The target is a GIY-YIG domain-containing protein from Candidatus Thermoplasmatota.

Target sequence: MVYNVYVIELDKEVLSSKKFREKNPHMDNRKACYYVGQTTHDPSTRFKQHKMGYKSNRFAKKYGLRLVPQIFTRFNPIAKRKQAEYIEWWIAEKLREKGHGVWSN

Starting nanobody, numbered sequentially along the chain: QVQLQESGGGLVQAGGSLRLSCAASGRTSRLYEMGWFRQAPGKEREFVATINRLSGNTYYTDSVKGRFTISRDNAKNTVYLQMNSLKPDDTAVYYCAARENIINRGTSPSDYDYWGQGTQVTVSS

This is the structural model for those sequences.
Amino acid sequence: MVYNVYVIELDKEVLSSKKFREKNPHMDNRKACYYVGQTTHDPSTRFKQHKMGYKSNRFAKKYGLRLVPQIFTRFNPIAKRKQAEYIEWWIAEKLREKGHGVWSN
Amino acid sequence: QVQLQESGGGLVQAGGSLRLSCAASGRTSRLYEMGWFRQAPGKEREFVATINRLSGNTYYTDSVKGRFTISRDNAKNTVYLQMNSLKPDDTAVYYCAARENIINRGTSPSDYDYWGQGTQVTVSS
Repeated sequence: MVYNVYVIELDKEVLSSKKFREKNPHMDNRKACYYVGQTTHDPSTRFKQHKMGYKSNRFAKKYGLRLVPQIFTRFNPIAKRKQAEYIEWWIAEKLREKGHGVWSN
Repeated sequence: QVQLQESGGGLVQAGGSLRLSCAASGRTSRLYEMGWFRQAPGKEREFVATINRLSGNTYYTDSVKGRFTISRDNAKNTVYLQMNSLKPDDTAVYYCAARENIINRGTSPSDYDYWGQGTQVTVSS
């Protein structure tokens, strides 16, 4: 079984959410917002699942615009679940360090 | 503020082997990919091989597949390039490269943030 990490660009309207802003108190408001996740599916399949509401994250469903493969493709595939969880977190942290708003579980 | 130091270059006969090493020092925790480029006289610096330090995934240019193996020792912040079945066409200065910026990146030399000084590999016929 293999795991994939993925990154979805979010519509900037996500900044209307208090919860999103609370997770991103130091973001540069001019920069893009992202959702970072991990899955056993292809990233394209997982993105469609979010948009259809199947086991979805509310930000990915409501504000998800497109996958950003240039960020995540180089990390896939991932052999172990705990490794995928770490890489998911690591990508989210690097994006936040660059000033982006990020949601991840 | 990352420094890369290559070693292991030299002169070898065709069909022979060399192992290159690249040790990273400084703020290395941000580096997610390290690898090797090479440049022959009068030519552009070209991609050879990379390894993702988080996933372990490797990528090779076609002309070295099956002959070169990139590997890592994350505890030492070091990557290795095992070069087997060397050909005169492999003669070049080999450069270690590393990157930390994950946005909008390919595998051209401009996509790498840090570079070593280079080590000469010469393959005689």

All structures and binding effects described here are computed, not measured.

## Design 1: G106P and S108Y

In the binder's CDR3, G106 grazes target R74, while S108 makes no steady contact. The double mutant is a poorer predicted binder than the starting design, which remains the current lead. It has no reliable pose. Proline or the bulky tyrosine may distort the loop.

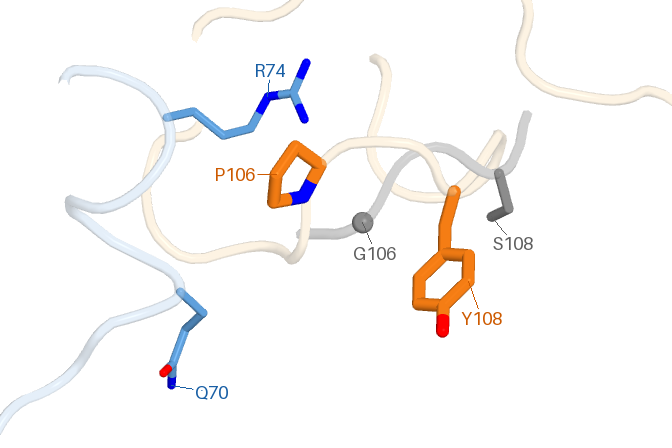
G106P and S108Y near target Q70 and R74, with old side chains gray, new ones orange and target residues blue. In every panel, a dashed line is a polar contact in that particular model; the text counts only contacts that most of the models share.

## Design 2: Y32L

CDR1 residue Y32 packs against target F75 and W90. With leucine here, the nanobody is expected to be a much weaker binder. It cannot be placed with confidence, suggesting that these aromatic target residues favor a ring as their partner.

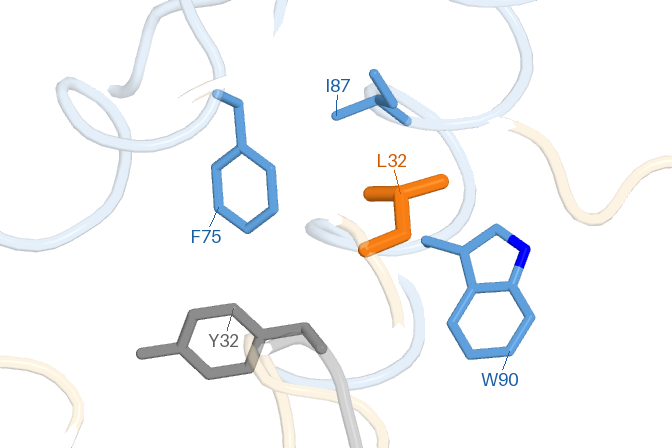
Y32L beside target F75, I87 and W90.

## Design 3: T107G

T107 in CDR3 only brushes target R74. Glycine makes a far poorer predicted binder, with no dependable pose. So light a contact hardly explains the loss, but glycine may leave the loop too flexible.

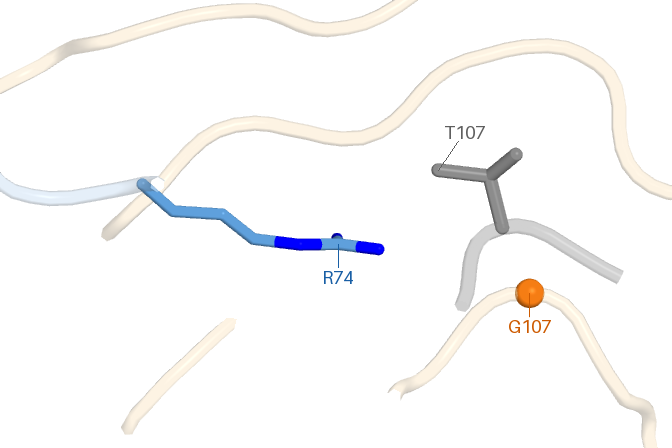
T107G near target R74.

## Design 4: I103F

I103 in CDR3 rests on target I71, a helix residue. The phenylalanine variant is expected to be a stronger binder and becomes the current lead. F103 retains I71 and reaches target L95, while binder R105 gains packing on target Q70. The larger ring probably covers more of this hydrophobic patch.

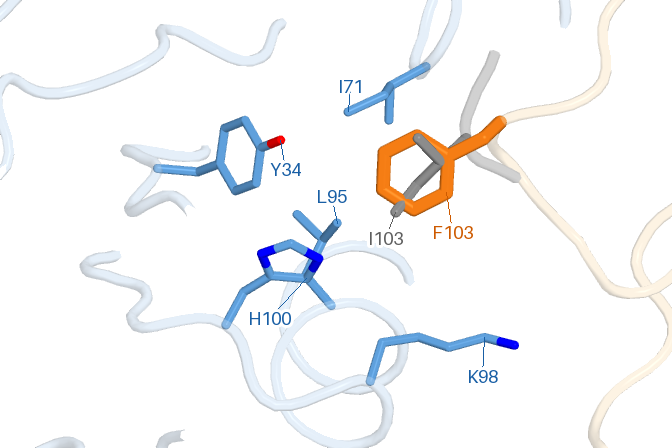
I103F with target Y34, I71, L95, K98 and H100.

## Design 5: L54A and Y59S

In CDR2, L54 packs against target F75, I87 and W90, and its backbone hydrogen-bonds to target Q83. Y59 lightly touches target R74 and N76. This design is a much poorer predicted binder than the current lead and has no reliable pose. Lost leucine packing is a plausible cause, though Y59S may contribute.

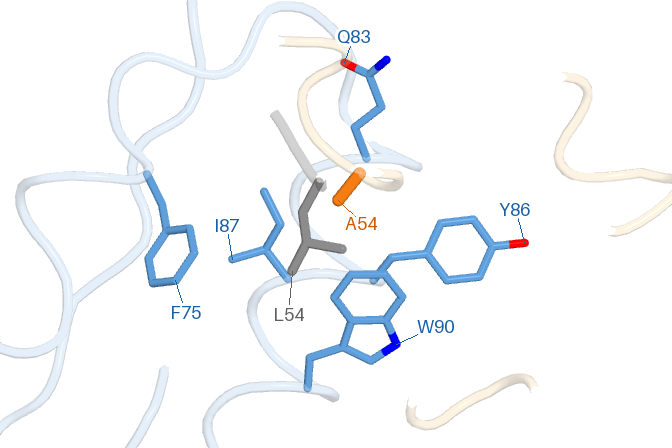
L54A with target F75, Q83, Y86, I87 and W90.

## Design 6: Y112I

CDR3 residue Y112 makes marginal contact with target R74. Isoleucine is expected to yield a far weaker binder, and its placement is uncertain. The contacts do not explain this; the tyrosine may support the loop's fold.

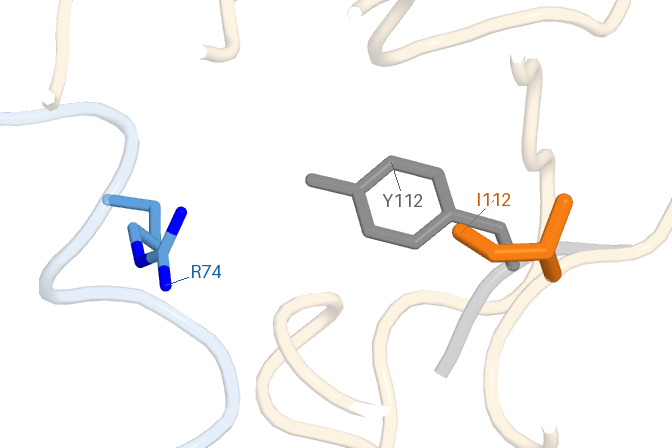
Y112I near target R74.

## Design 7: L54F and T107S

Binder L54 lies against target F75, I87 and W90, and binder T107 skims target R74. The result is a much poorer predicted binder, with no convincing pose. Phenylalanine may crowd a site that fits leucine, or serine may loosen CDR3.

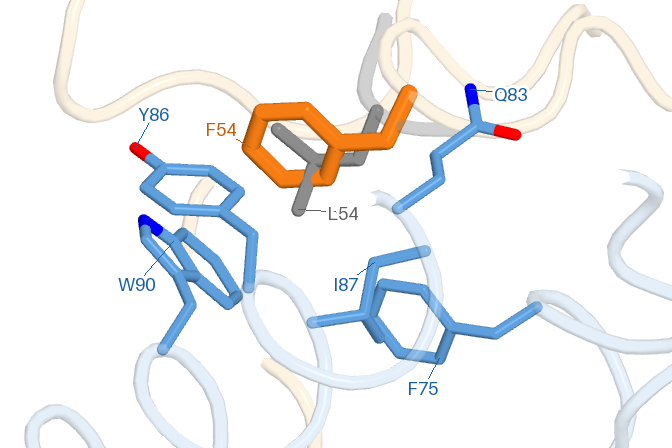
L54F with target F75, Q83, Y86, I87 and W90.

## Design 8: Y32F and N57V

Binder Y32 packs on target F75 and W90, while N57 in CDR2 hydrogen-bonds to the backbone of target loop residues N76 and P77. The pair gives a better predicted binder, and both mutations enter the current lead.

F32 keeps the aromatic contacts, so the hydroxyl appears dispensable. V57 replaces the hydrogen bonds with packing on P77, whose nonpolar ring may suit valine. Nearby, binder T50 gains a hydrogen bond to target R74, and binder N52 packs on F75. Binder S55 gains a hydrogen bond to the F75 backbone but loses its own backbone bond to target Q83. Neither mutation can be credited alone.

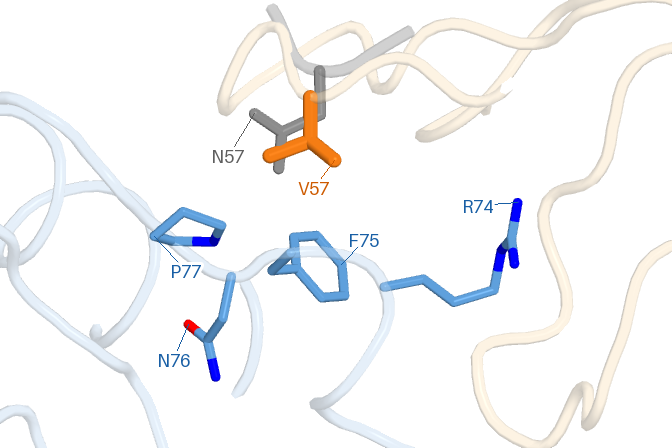
N57V beside target R74, F75, N76 and P77.

## Design 9: R99V

R99 in CDR3 packs against target R74, bringing like charges together. The valine variant is an equally good predicted binder, or nearly so, and is not carried forward. V99 hardly reaches R74, and binder T50 loses its hydrogen bond there. Binder I102 shifts from target W90 and L95 to I91 and K98. Lost contacts may offset any relief from repulsion.

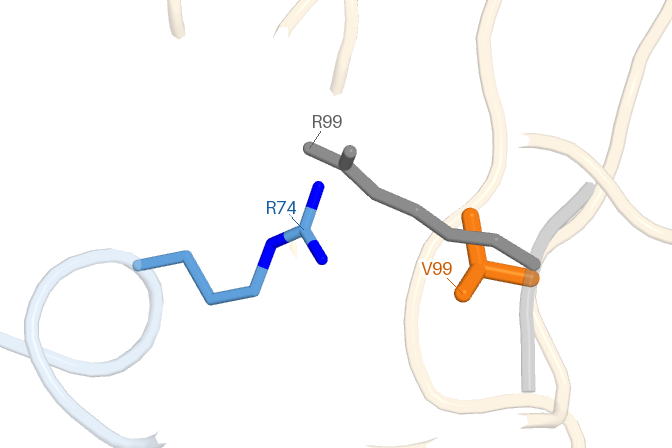
R99V beside target R74.

## Design 10: G106Q

Binder G106 has no steady target contact in the current lead. Glutamine makes a poorer predicted binder. It only grazes target R74, and together with design 1 this suggests that the loop may need a backbone conformation best suited to glycine.

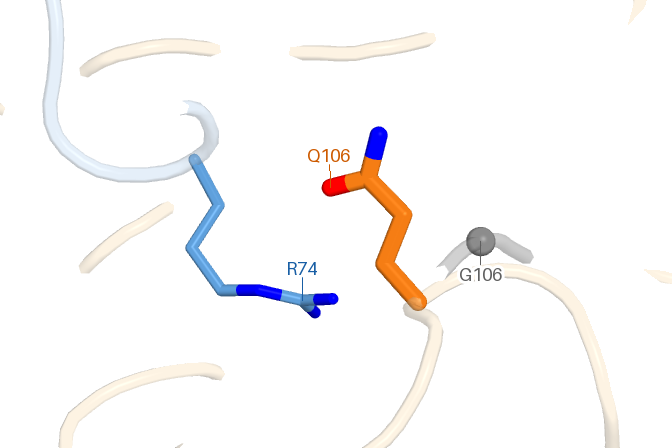
G106Q near target R74.

## Design 11: V57T and N104A

Binder V57 packs on target P77, and N104 in CDR3 brushes target Q70. This design is expected to be a weaker binder than the current lead. T57 packs on target N76 and hydrogen-bonds to the P77 backbone, while A104 still brushes Q70. The new bond may not repay the lost nonpolar contact, although N104A could also be responsible.

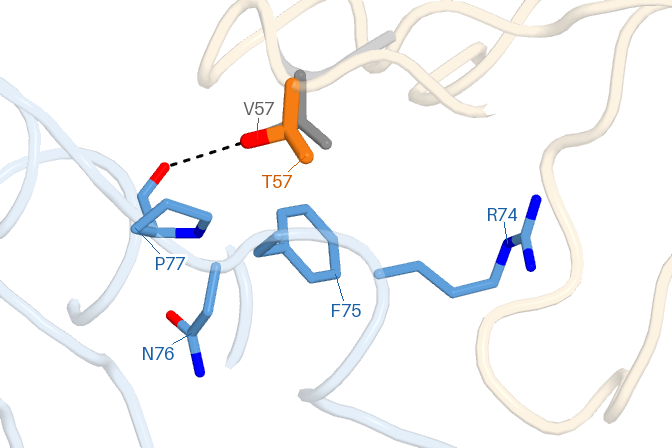
V57T beside target R74, F75, N76 and P77.

## Design 12: T50S and T107I

T50 in CDR2 hydrogen-bonds to target R74, which binder T107 touches lightly. The variant is expected to be about as strong a binder as the current lead, which stays in place. Serine preserves the hydrogen bond and isoleucine the light contact. Given designs 3 and 7, position 107 may need a branched side chain more than a hydroxyl.

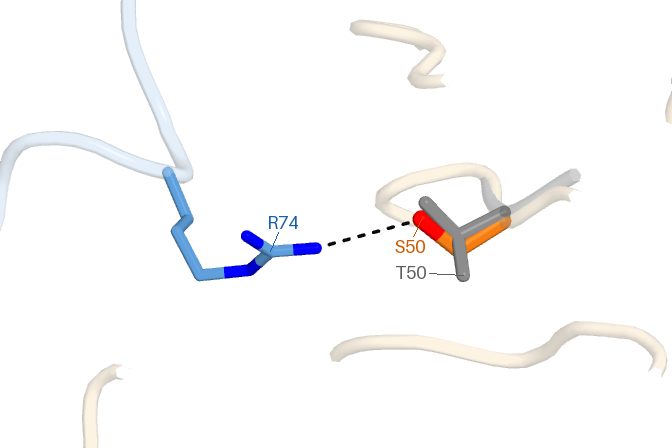
T50S beside target R74.

## Design 13: N52R and R105K

N52 in CDR2 hydrogen-bonds to the backbone of target R74 and packs on F75. In CDR3, R105 lies against target Q70. Together the mutations make a far poorer predicted binder that lacks a reliable pose. Arginine may be too long for position 52 and adds positive charge near R74, but R105K is not tested separately.

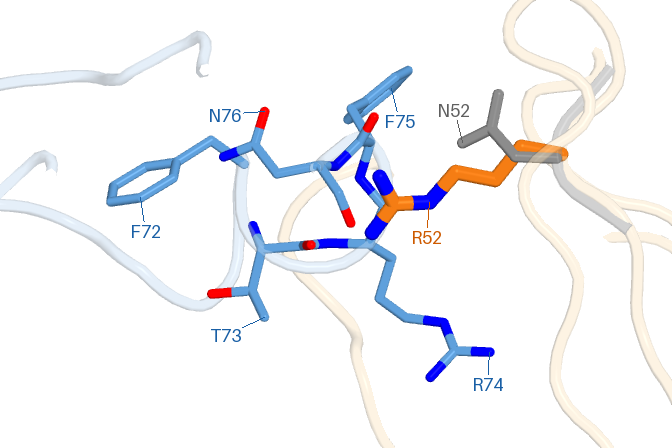
N52R laid onto the earlier design's pose, with target F72, T73, R74, F75 and N76.

## Design 14: V57T and N104K

Binder V57 sits on target P77, with binder N104 at the fringe of target Q70. A poorer predicted binder results. T57 again packs on target N76 and bonds to the P77 backbone, and K104 barely reaches Q70. The shared V57T is a likely cause here and in design 11, but both designs also remove N104.

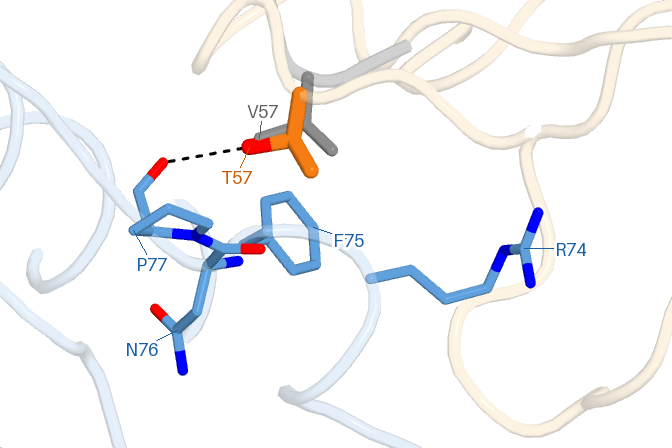
V57T with target R74, F75, N76 and P77.

## Design 15: V57S and F103Y

Binder V57 contacts target P77, and binder F103 packs against target I71, L95 and K98. The double mutant is expected to be a much weaker binder, and no trustworthy pose emerges. Each mutation puts a hydroxyl at a largely nonpolar contact, so either could carry a desolvation cost.

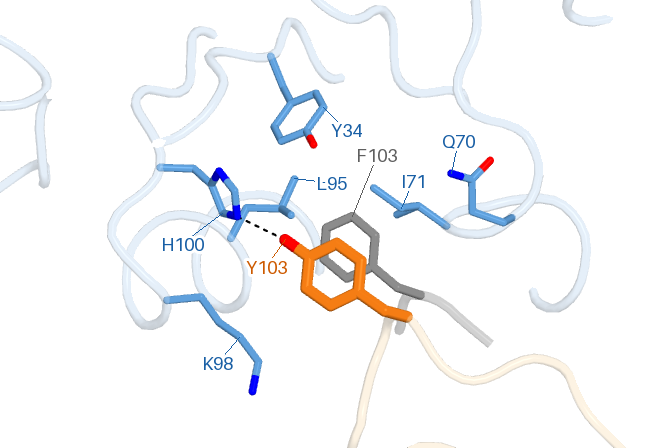
F103Y with target Y34, Q70, I71, L95, K98 and H100.

## Design 16: S55A

S55 in CDR2 packs on target F75 and hydrogen-bonds to its backbone. Alanine gives a far poorer predicted binder. The packing survives but the hydrogen bond does not, which points to the serine hydroxyl as an important anchor.

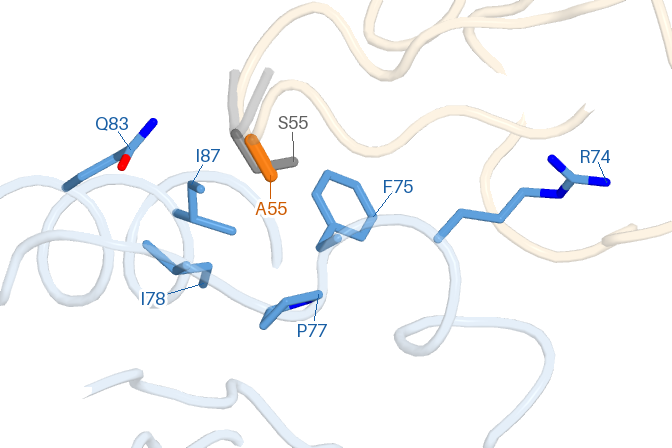
S55A with target R74, F75, P77, I78, Q83 and I87.

## Design 17: R30Q and D113E

R30 in CDR1 grazes target W90, while D113 in CDR3 has no steady target contact. This design is expected to be a stronger binder and becomes the current lead. Q30 lightly touches target W90 and K94, and E113 makes no lasting contact. Removing positive charge near K94 may help, but the contacts explain little and neither mutation is isolated.

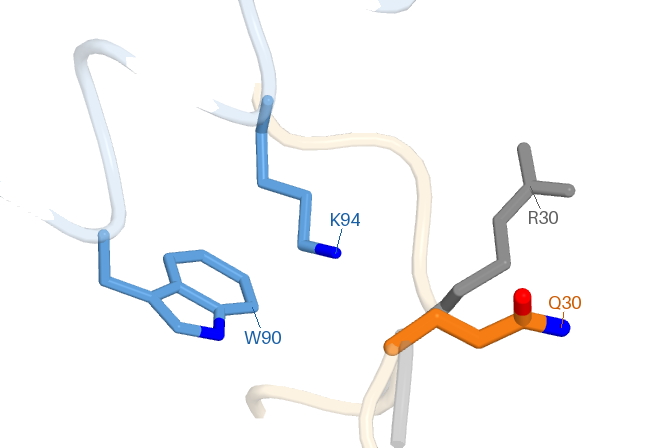
R30Q near target W90 and K94.

## What the predictions favor

Design 17 is the best overall, carrying R30Q, Y32F, N57V, I103F and D113E. It is a far better predicted binder than the starting nanobody, although confidence in its modelled interface is only moderate.

Final sequence: QVQLQESGGGLVQAGGSLRLSCAASGRTSQLFEMGWFRQAPGKEREFVATINRLSGVTYYTDSVKGRFTISRDNAKNTVYLQMNSLKPDDTAVYYCAARENIFNRGTSPSDYEYWGQGTQVTVSS

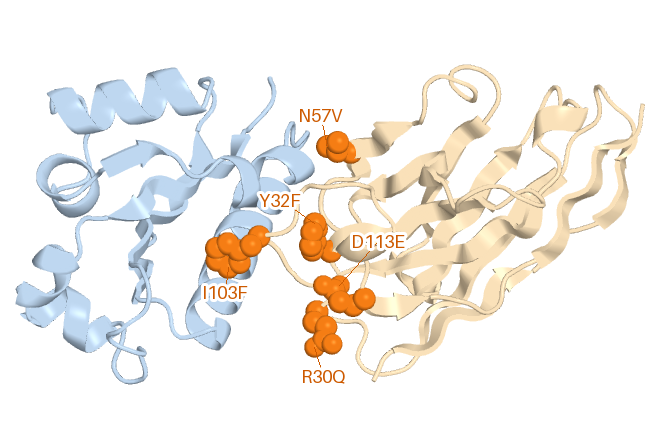
The final complex, with the target pale blue, the binder pale orange and side chains that differ from the start as orange spheres.

The predictions favor hydrophobic coverage of the target's helices. Target F75, I87 and W90 are best met by an aromatic ring at binder position 32 and leucine at 54. Target I71 and L95 suit isoleucine at binder 102 and phenylalanine at 103. Valine at binder 57 appears to suit target P77, though the evidence comes from paired mutations.

Polar anchors center on target R74 and F75. Binder E33 forms a salt bridge with R74, and a small hydroxyl side chain at 50 hydrogen-bonds to it. Binder N52 and S55 bond to the backbone of R74 and F75, respectively.

In the binder, the clearest things to avoid are losing the ring at 32 or the hydroxyl at 55. Resizing L54, placing arginine at 52 and adding hydroxyls at 57 or 103 also look unfavorable, though none is tested alone. In CDR3, the predictions favor keeping G106, Y112 and a branched residue at 107, despite their minimal contact with the target.